Redesigning a minibinder against a GIY-YIG domain protein

The surface this binder covers is a patchwork of strands, loops and helices on a GIY-YIG domain-containing protein from Pseudomonadota. The binder, 65 residues long, lays two helices across it.

Target sequence: MKPAQPWYLYLIECVDGSIYTGITVDLEARYAAHQNGHGARYTRSHPPARLLGFETHPDRSSASKAEHRTKKLSAPEKRRLADTLQQCENPAMG

Starting binder: MLQEILDAFRDFSENFGSRLFRRSKRLRRGSRAHRILARAIDILWAIRDEIVERLEDEIERRRRQ

Computed backbone of the complex, before any changes:
């Protein structure tokens, strides 16, 4: 009946060089929340520096599975994954 | 059961937050309406973050029992 709501897997590079993995329905809104200290416990203690990239999924379940797999990756592996992902055209997100 | 509640809350709150954020972008920056909505969005994300963290902590605590 309703069209499927896409979800996005995204990677954030934090100022300390670490990489945060998350999922959302709105990249711009969610990244702004991370920048304001309301995105996640992790990014409150590891402030975000830039959005590395994102991957589109057809629903939350698909995005959540990808999130789980991605969180197991090492930081270098996450950076290589980010190089293959879509990039946000909004310069405010990096 | 708690996981299902968390999943539903994340779904709702992500969509609600997105709708408010996009509405705020249609308002003129510096206007009273924009300032009020921007503050409401900030407060809502702070509350949402607290609720999600508390549910995640409780789910983890129950998994240890």
């Amino acid at each position: 009946m309703k069209p499927a709501q896409p979800w996005y897997l995204y990677l954030i590079e934090c100022v300390d060089g670490s990489i945060y993995t998350g999922i959302t329905v709105d990249l711009e809104a969610r990244y702004a929340a991370h920048q304001n200290g309301h995105g996640a416990r992790y990014t409150r203690s590891h402030p975000p520096a830039r959005l590395l990239g994102f991957e589109t999924h057809p629903d939350r379940s698909s995005a959540s599975k990808a999130e789980h797999r991605t969180k197991k990756l090492s930081a270098p592996e996450k950076r290589r994954l980010a190089d293959t992902l879509q990039q946000c055209e909004n310069p405010a997100m990096g | 059961m708690l996981q299902e509640i968390l999943d539903a809350f994340r779904d709702f709150s992500e969509n609600f937050g997105s709708r408010l954020f996009r509405r705020s972008k249609r308002l003129r920056r510096g206007s009273r309406a924009h300032r009020i909505l921007a503050r409401a969005i900030d407060i809502l994300w702070a509350i949402r973050d607290e609720i999600v963290e508390r549910l995640e902590d409780e789910i983890e605590r129950r998994r240890r029992q």

All structures and binding outcomes here come from predictions of the interface, and none has been checked by experiment. Every swap is in the binder, and each mutant is built from and compared with the running best, which at first is the starting binder.

1. Could F to Y at position 21, with R to H at position 22, cost the binder some of its grip? No, the predicted grip stays about as before, and neither swap is kept. On the first helix, Y21 rests against target E28, A29 and A32 as phenylalanine does, and adds a hydrogen bond to E28. Position 22 trades its salt bridge with target D26 for a hydrogen bond, and binder E14 loses its salt bridge with target R30. Gains and losses may cancel.

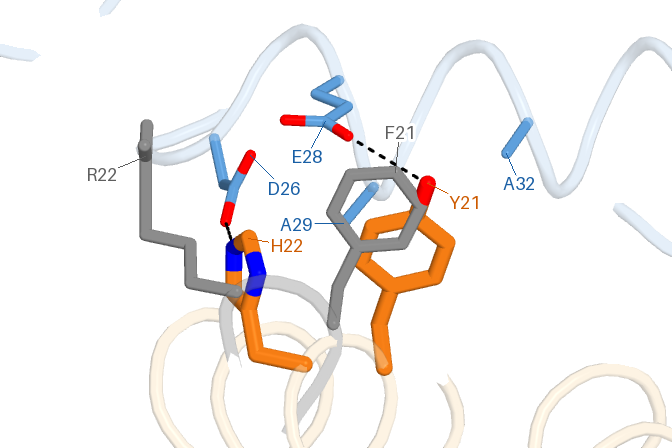
F to Y at position 21 and R to H at position 22, with old side chains gray, new ones orange, and target D26, E28, A29 and A32 blue. Each close-up shows one of several predicted models, with close polar atoms joined by dashes; a bond that most other predictions lack is treated as absent in the text.

2. How would R to Y at position 10, with R to N at position 22, change engagement with the target? Predicted engagement weakens, so the running best stands. Binder R10 only grazes target W7 and I23, while R22 pairs with target D26. The mutant cannot be placed reliably, so blaming the lost positive charges is only an inference.

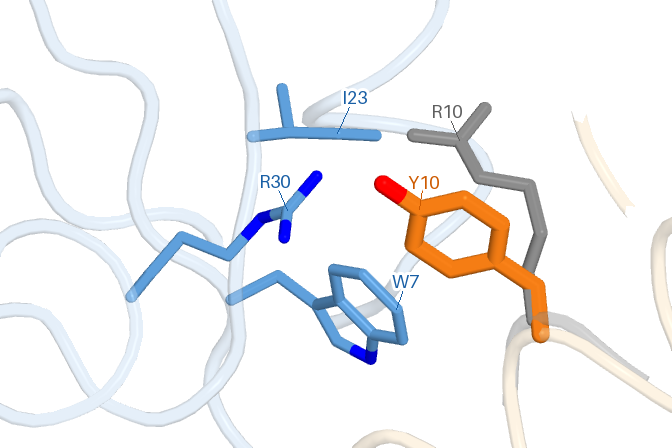
R to Y at position 10, overlaid on the earlier pose beside target W7, I23 and R30.

3. Should we expect D to S at position 7, with D to F at position 11, to leave binding intact? No, predicted binding changes for the worse, and both are dropped. On the first helix, D7 forms a salt bridge with target R60, and D11 lies at the fringe of target W7 and R60. The new pose is uncertain, but removing two acids near an arginine plausibly costs attraction.

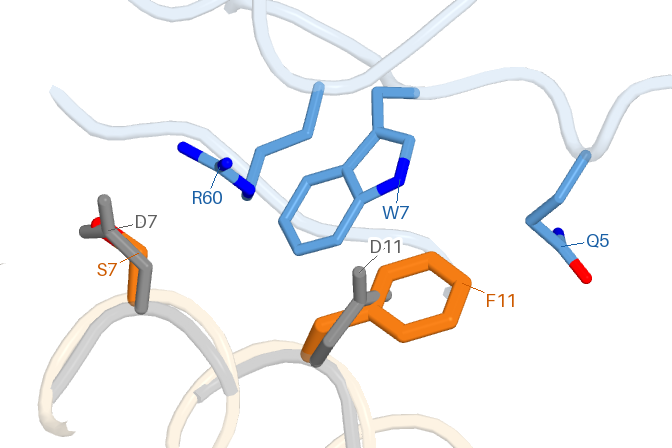
D to S at position 7 and D to F at position 11, overlaid on the earlier pose near target Q5, W7 and R60.

4. What are E to D at position 14 and A to S at position 46 likely to do to binding? They are predicted to enhance it, and this mutant becomes the running best. The shorter D14 still nestles against target W7, T24 and V25 and hydrogen-bonds to T24, but exchanges the R30 salt bridge for a bond to the V25 backbone. On the second helix, S46 hydrogen-bonds to target H38, which alanine hardly reaches. Binder D42 also gains a bond to target N36, and binder D49 one to the backbone of target A40. Either swap could be responsible.

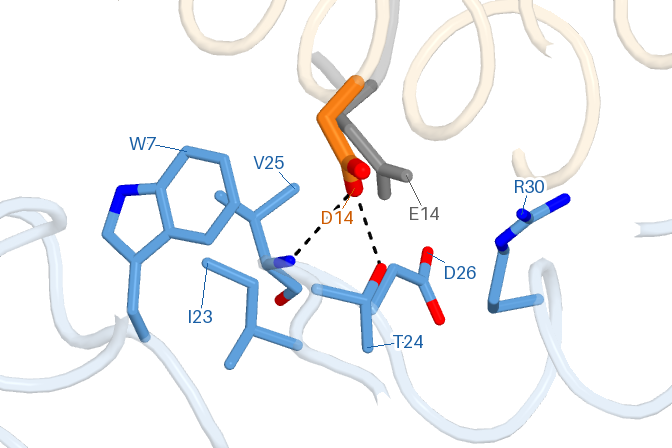
E to D at position 14, among target W7, T24, V25 and R30.

5. What do D to Q at position 14 and F to Y at position 21 do to binding? They severely impair predicted binding and are discarded. No dependable pose emerges. Since tyrosine is tolerated in mutant 1, suspicion falls on glutamine, which may disturb the bonds from binder D14 to target T24 and V25.

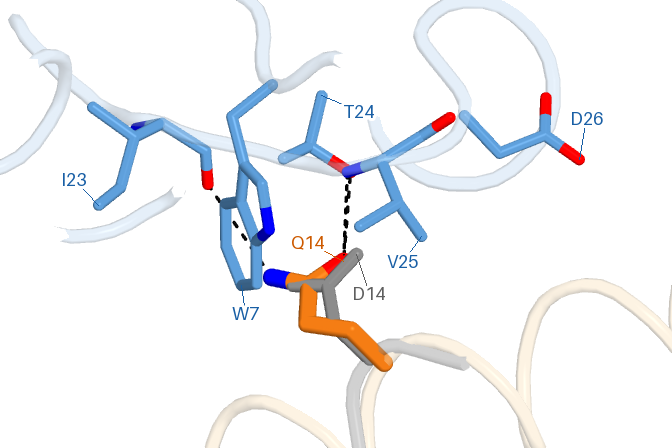
D to Q at position 14, with target W7, T24 and V25.

6. Is the mutant with D to H at position 7 and R to Y at position 10 a poorer binder than the running best? Yes, it is predicted to be far poorer, and is set aside. In the running best, D7 pairs with target R60, while R10 leans on target I23 and pairs with E67. The mutant has no trustworthy pose, but its side chains seem unlikely to replace either salt bridge.

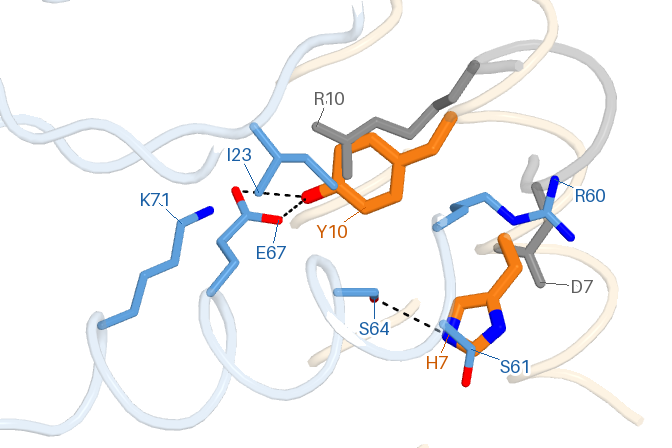
D to H at position 7 and R to Y at position 10, near target I23, R60 and E67.

7. Could S to K at position 18, with F to A at position 21, cost the binder some grip? Yes, the predicted grip loosens greatly, and neither is kept. The small binder S18 hydrogen-bonds to target D26, and F21 covers target E28, A29 and A32. Lysine may crowd the first site and alanine leave the second bare, though the mutant's placement is too uncertain to tell.

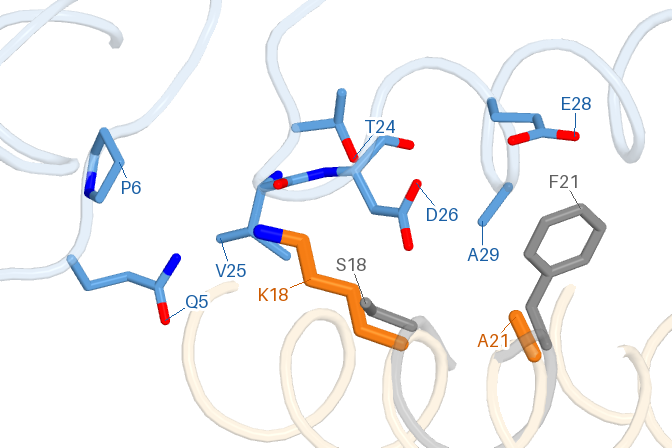
S to K at position 18 and F to A at position 21, overlaid on the earlier pose by target D26, E28 and A29.

8. How would D to G at position 42, with S to I at position 46, change engagement? Modelled engagement strengthens, and both swaps join the running best. G42 gives up the hydrogen bond to target N36 and most of the contact with H38. I46 loses serine's bond to target H38 but lies against both H38 and R44. Nonpolar contact with the histidine ring and arginine chain may outweigh the lost bonds, although neither swap is tested alone.

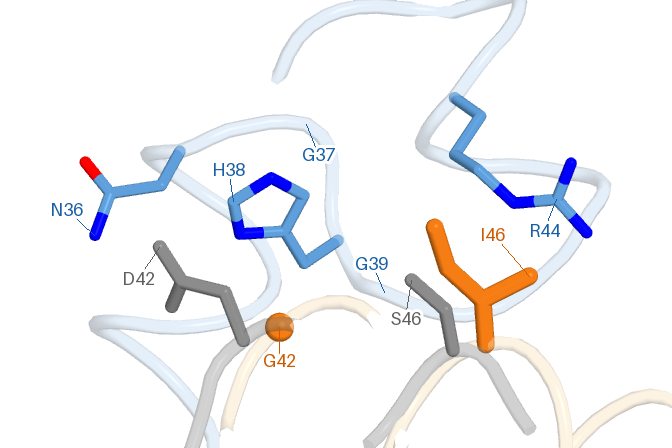
D to G at position 42 and S to I at position 46, beside target N36, H38 and R44.

9. Should we expect D to Q at position 14, with F to Y at position 21, to leave binding intact on this new background? No, predicted binding worsens, and the running best stays. Q14 keeps aspartate's contacts and adds a bond to the backbone of target I23, while Y21 bonds to target E28. Binder D11 gains a salt bridge with target R60, and binder N15 loses touch with target V25. These contacts, mostly gains, do not explain the decline.

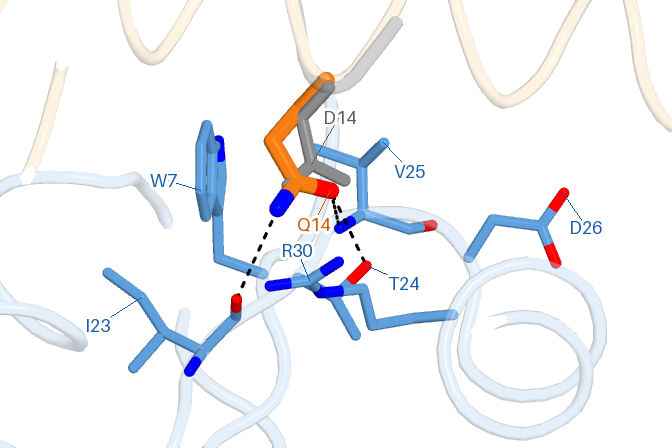
D to Q at position 14, with target W7, I23, T24 and V25.

10. What is D to W at position 49 likely to do to binding? It is predicted to enhance it, and is carried forward. On the second helix, D49 pairs with target R30 and touches A40, bonding to its backbone. W49 instead spreads across target R30, G39 and A40, and binder D14 takes up a salt bridge with R30. Binder W45 shifts from target R30 to H38, while binder D14 and N15 lose some contact with target T24 and V25. A broad ring probably suits this loop because glycine and alanine leave its backbone accessible.

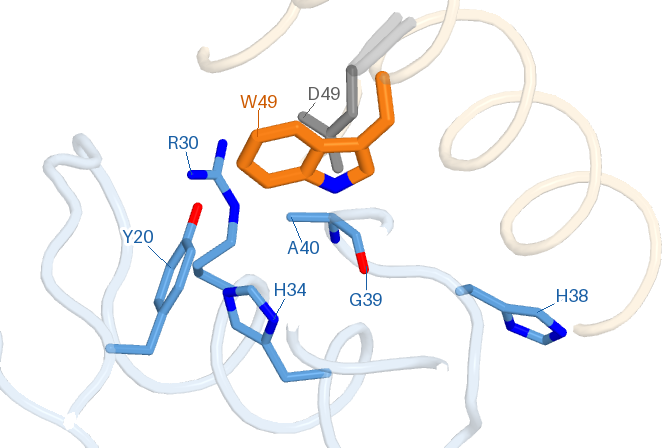
D to W at position 49, near target R30, H38, G39 and A40.

11. What do D to Q at position 14 and F to Y at position 21 do to binding with W49 in place? They sharply impair predicted binding and are again discarded. The pose is unresolved, but binder D14 now pairs with target R30, a salt bridge that neutral glutamine cannot make.

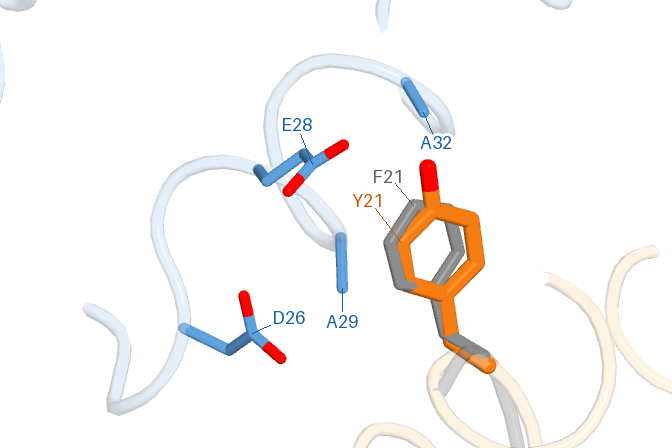
F to Y at position 21, overlaid on the earlier pose against target E28, A29 and A32.

12. Is the mutant with S to Q at position 18 and E to D at position 53 a poorer binder than the running best? Yes, far poorer by prediction, so it is dropped. Glutamine may be too bulky where binder S18 meets target D26, and aspartate too short to reach the backbone of target R41 as E53 does. Without a reliable pose, both remain guesses.

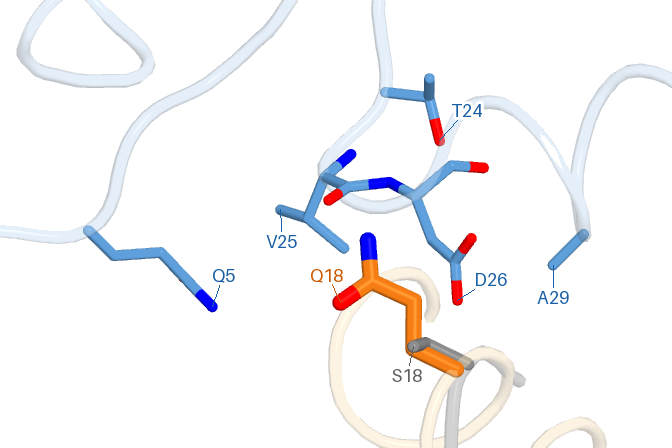
S to Q at position 18, overlaid on the earlier pose near target V25, D26 and A29.

13. Could F to Y at position 21 alone cost the binder some grip? No, the predicted grip is about unchanged, and the running best retains phenylalanine. Either ring covers target E28, A29 and A32. Tyrosine's added hydrogen bond to E28 brings no evident benefit, perhaps because water competes for it.

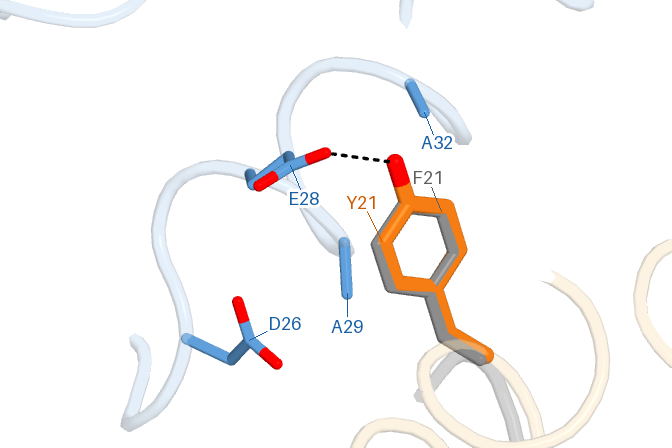
F to Y at position 21, with target D26, E28, A29 and A32.

14. How would D to Q at position 14 alone change engagement? Predicted engagement weakens greatly, so aspartate stays. Binder D14 touches target W7 and V25, bonds to T24 and pairs with R30, whereas the mutant finds no convincing pose. Together with mutant 13, this points to glutamine as the liability in the earlier pairs. Both length and charge may matter, since the starting glutamate is similarly long but acidic.

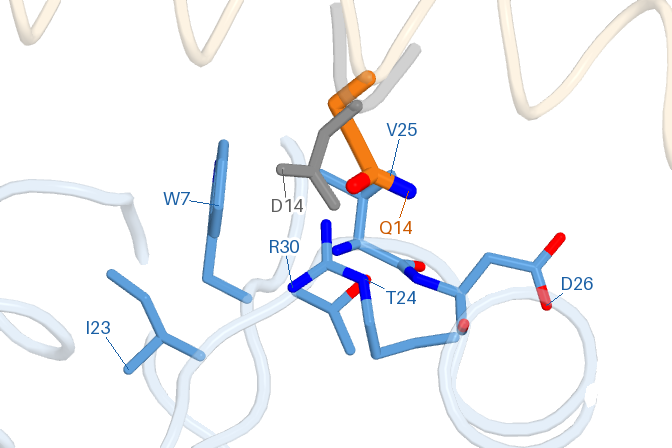
D to Q at position 14, overlaid on the earlier pose among target W7, T24, V25 and R30.

15. Should we expect M to S at position 1, with F to Y at position 21, to leave binding intact? No, predicted binding changes for the better, and both enter the running best. Y21 again adds a bond to target E28 while keeping the ring's contacts. Position 1, at the binder's tip, has no lasting contact with the target before or after. As tyrosine alone makes little difference, the contacts leave this gain unexplained.

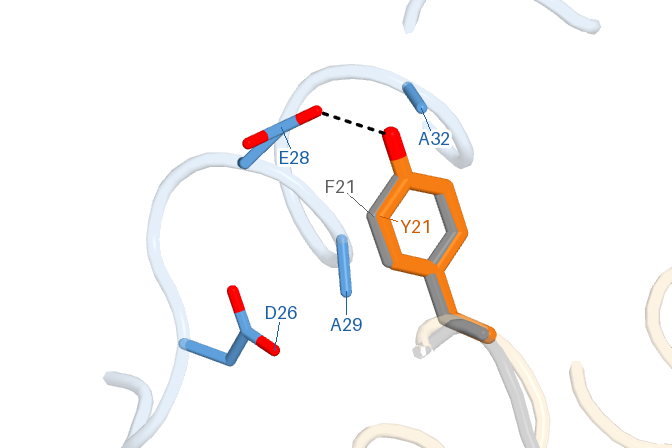
F to Y at position 21, beside target E28, A29 and A32.

16. What are D to Q at position 14 and R to H at position 22 likely to do to binding? They are predicted to diminish it greatly, and neither is kept. Q14 bonds to the backbone of target I23 instead of V25 and loses the R30 salt bridge. H22 offers only a hydrogen bond to target D26, where arginine pairs with both D26 and E28. On the second helix, W45 and W49 rearrange their contacts, and E53 no longer rests on target A40 and R41. Lost charge pairing is a plausible cause.

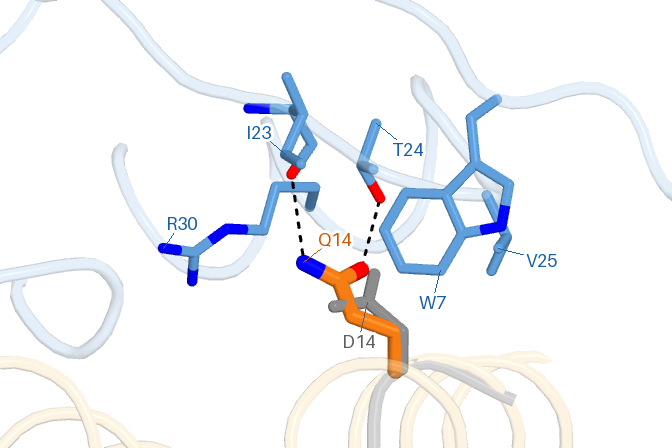
D to Q at position 14, near target I23, T24, V25 and R30.

17. What do D to H at position 14 and D to S at position 57 do to binding? They badly impair predicted binding, and the running best holds. Binder D14 pairs with target R30, and binder D57, on the second helix, with target R41. The mutant cannot be positioned with confidence, but removing both acids presumably breaks both pairs, and histidine may fit poorly in aspartate's space.

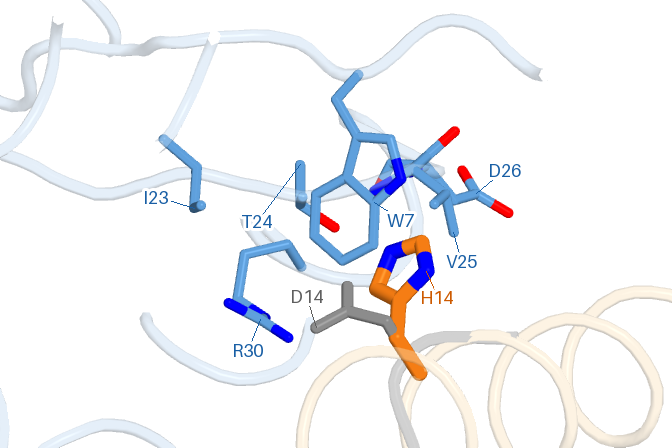
D to H at position 14, overlaid on the earlier pose by target W7, T24, V25 and R30.

18. Is the mutant with I to M at position 46 a poorer binder than the running best? No, it is predicted to be about equivalent, and isoleucine stays. Both side chains lie against target H38 and R44, suggesting that this spot accepts nonpolar bulk of more than one shape.

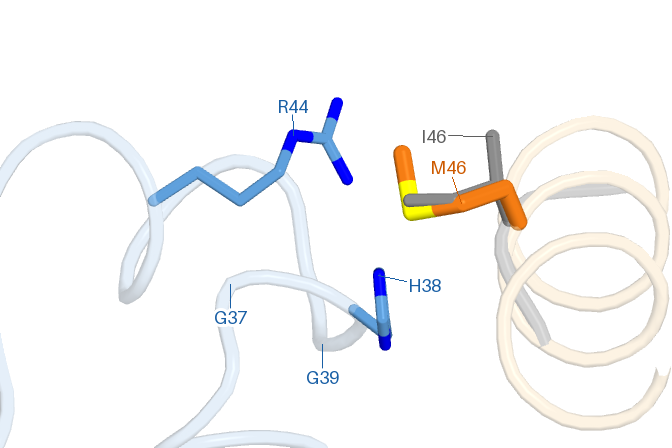
I to M at position 46, beside target H38 and R44.

The best design overall is mutant 15, which has a confidently modelled interface and is predicted to bind far better than the start. It carries M to S at position 1, E to D at position 14, F to Y at position 21, D to G at position 42, A to I at position 46 and D to W at position 49.

Final binder: SLQEILDAFRDFSDNFGSRLYRRSKRLRRGSRAHRILARAIGILWIIRWEIVERLEDEIERRRRQ

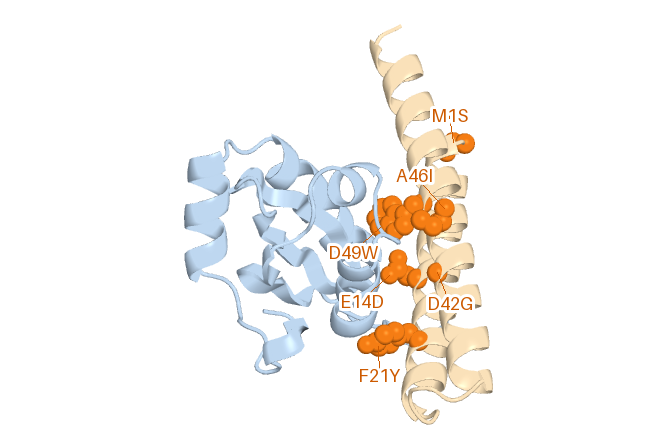
The whole final complex, with the target pale blue, the binder pale orange and side chains that differ from the start as orange spheres.

On the binder's first helix, the predictions favor a short acid at position 14, set against target W7, T24 and V25 and within reach of R30. They also favor a small hydrogen-bonding residue at 18 for target D26, and phenylalanine or tyrosine at 21 over target E28, A29 and A32. On the second helix, they favor tryptophan at 49 across target R30, G39 and A40, and isoleucine or methionine at 46 against target H38 and R44, alongside binder W45.

Around this core, the favored design matches charges: binder D7 with target R60, binder R10 with target E67, binder R22 with target D26 and E28, and binder E53 and D57 with target R41. The clearest thing to avoid is glutamine at 14. On the weaker evidence of paired swaps, the predictions also discourage histidine at 14, long side chains at 18, losing the ring at 21, and stripping away the outer salt bridges.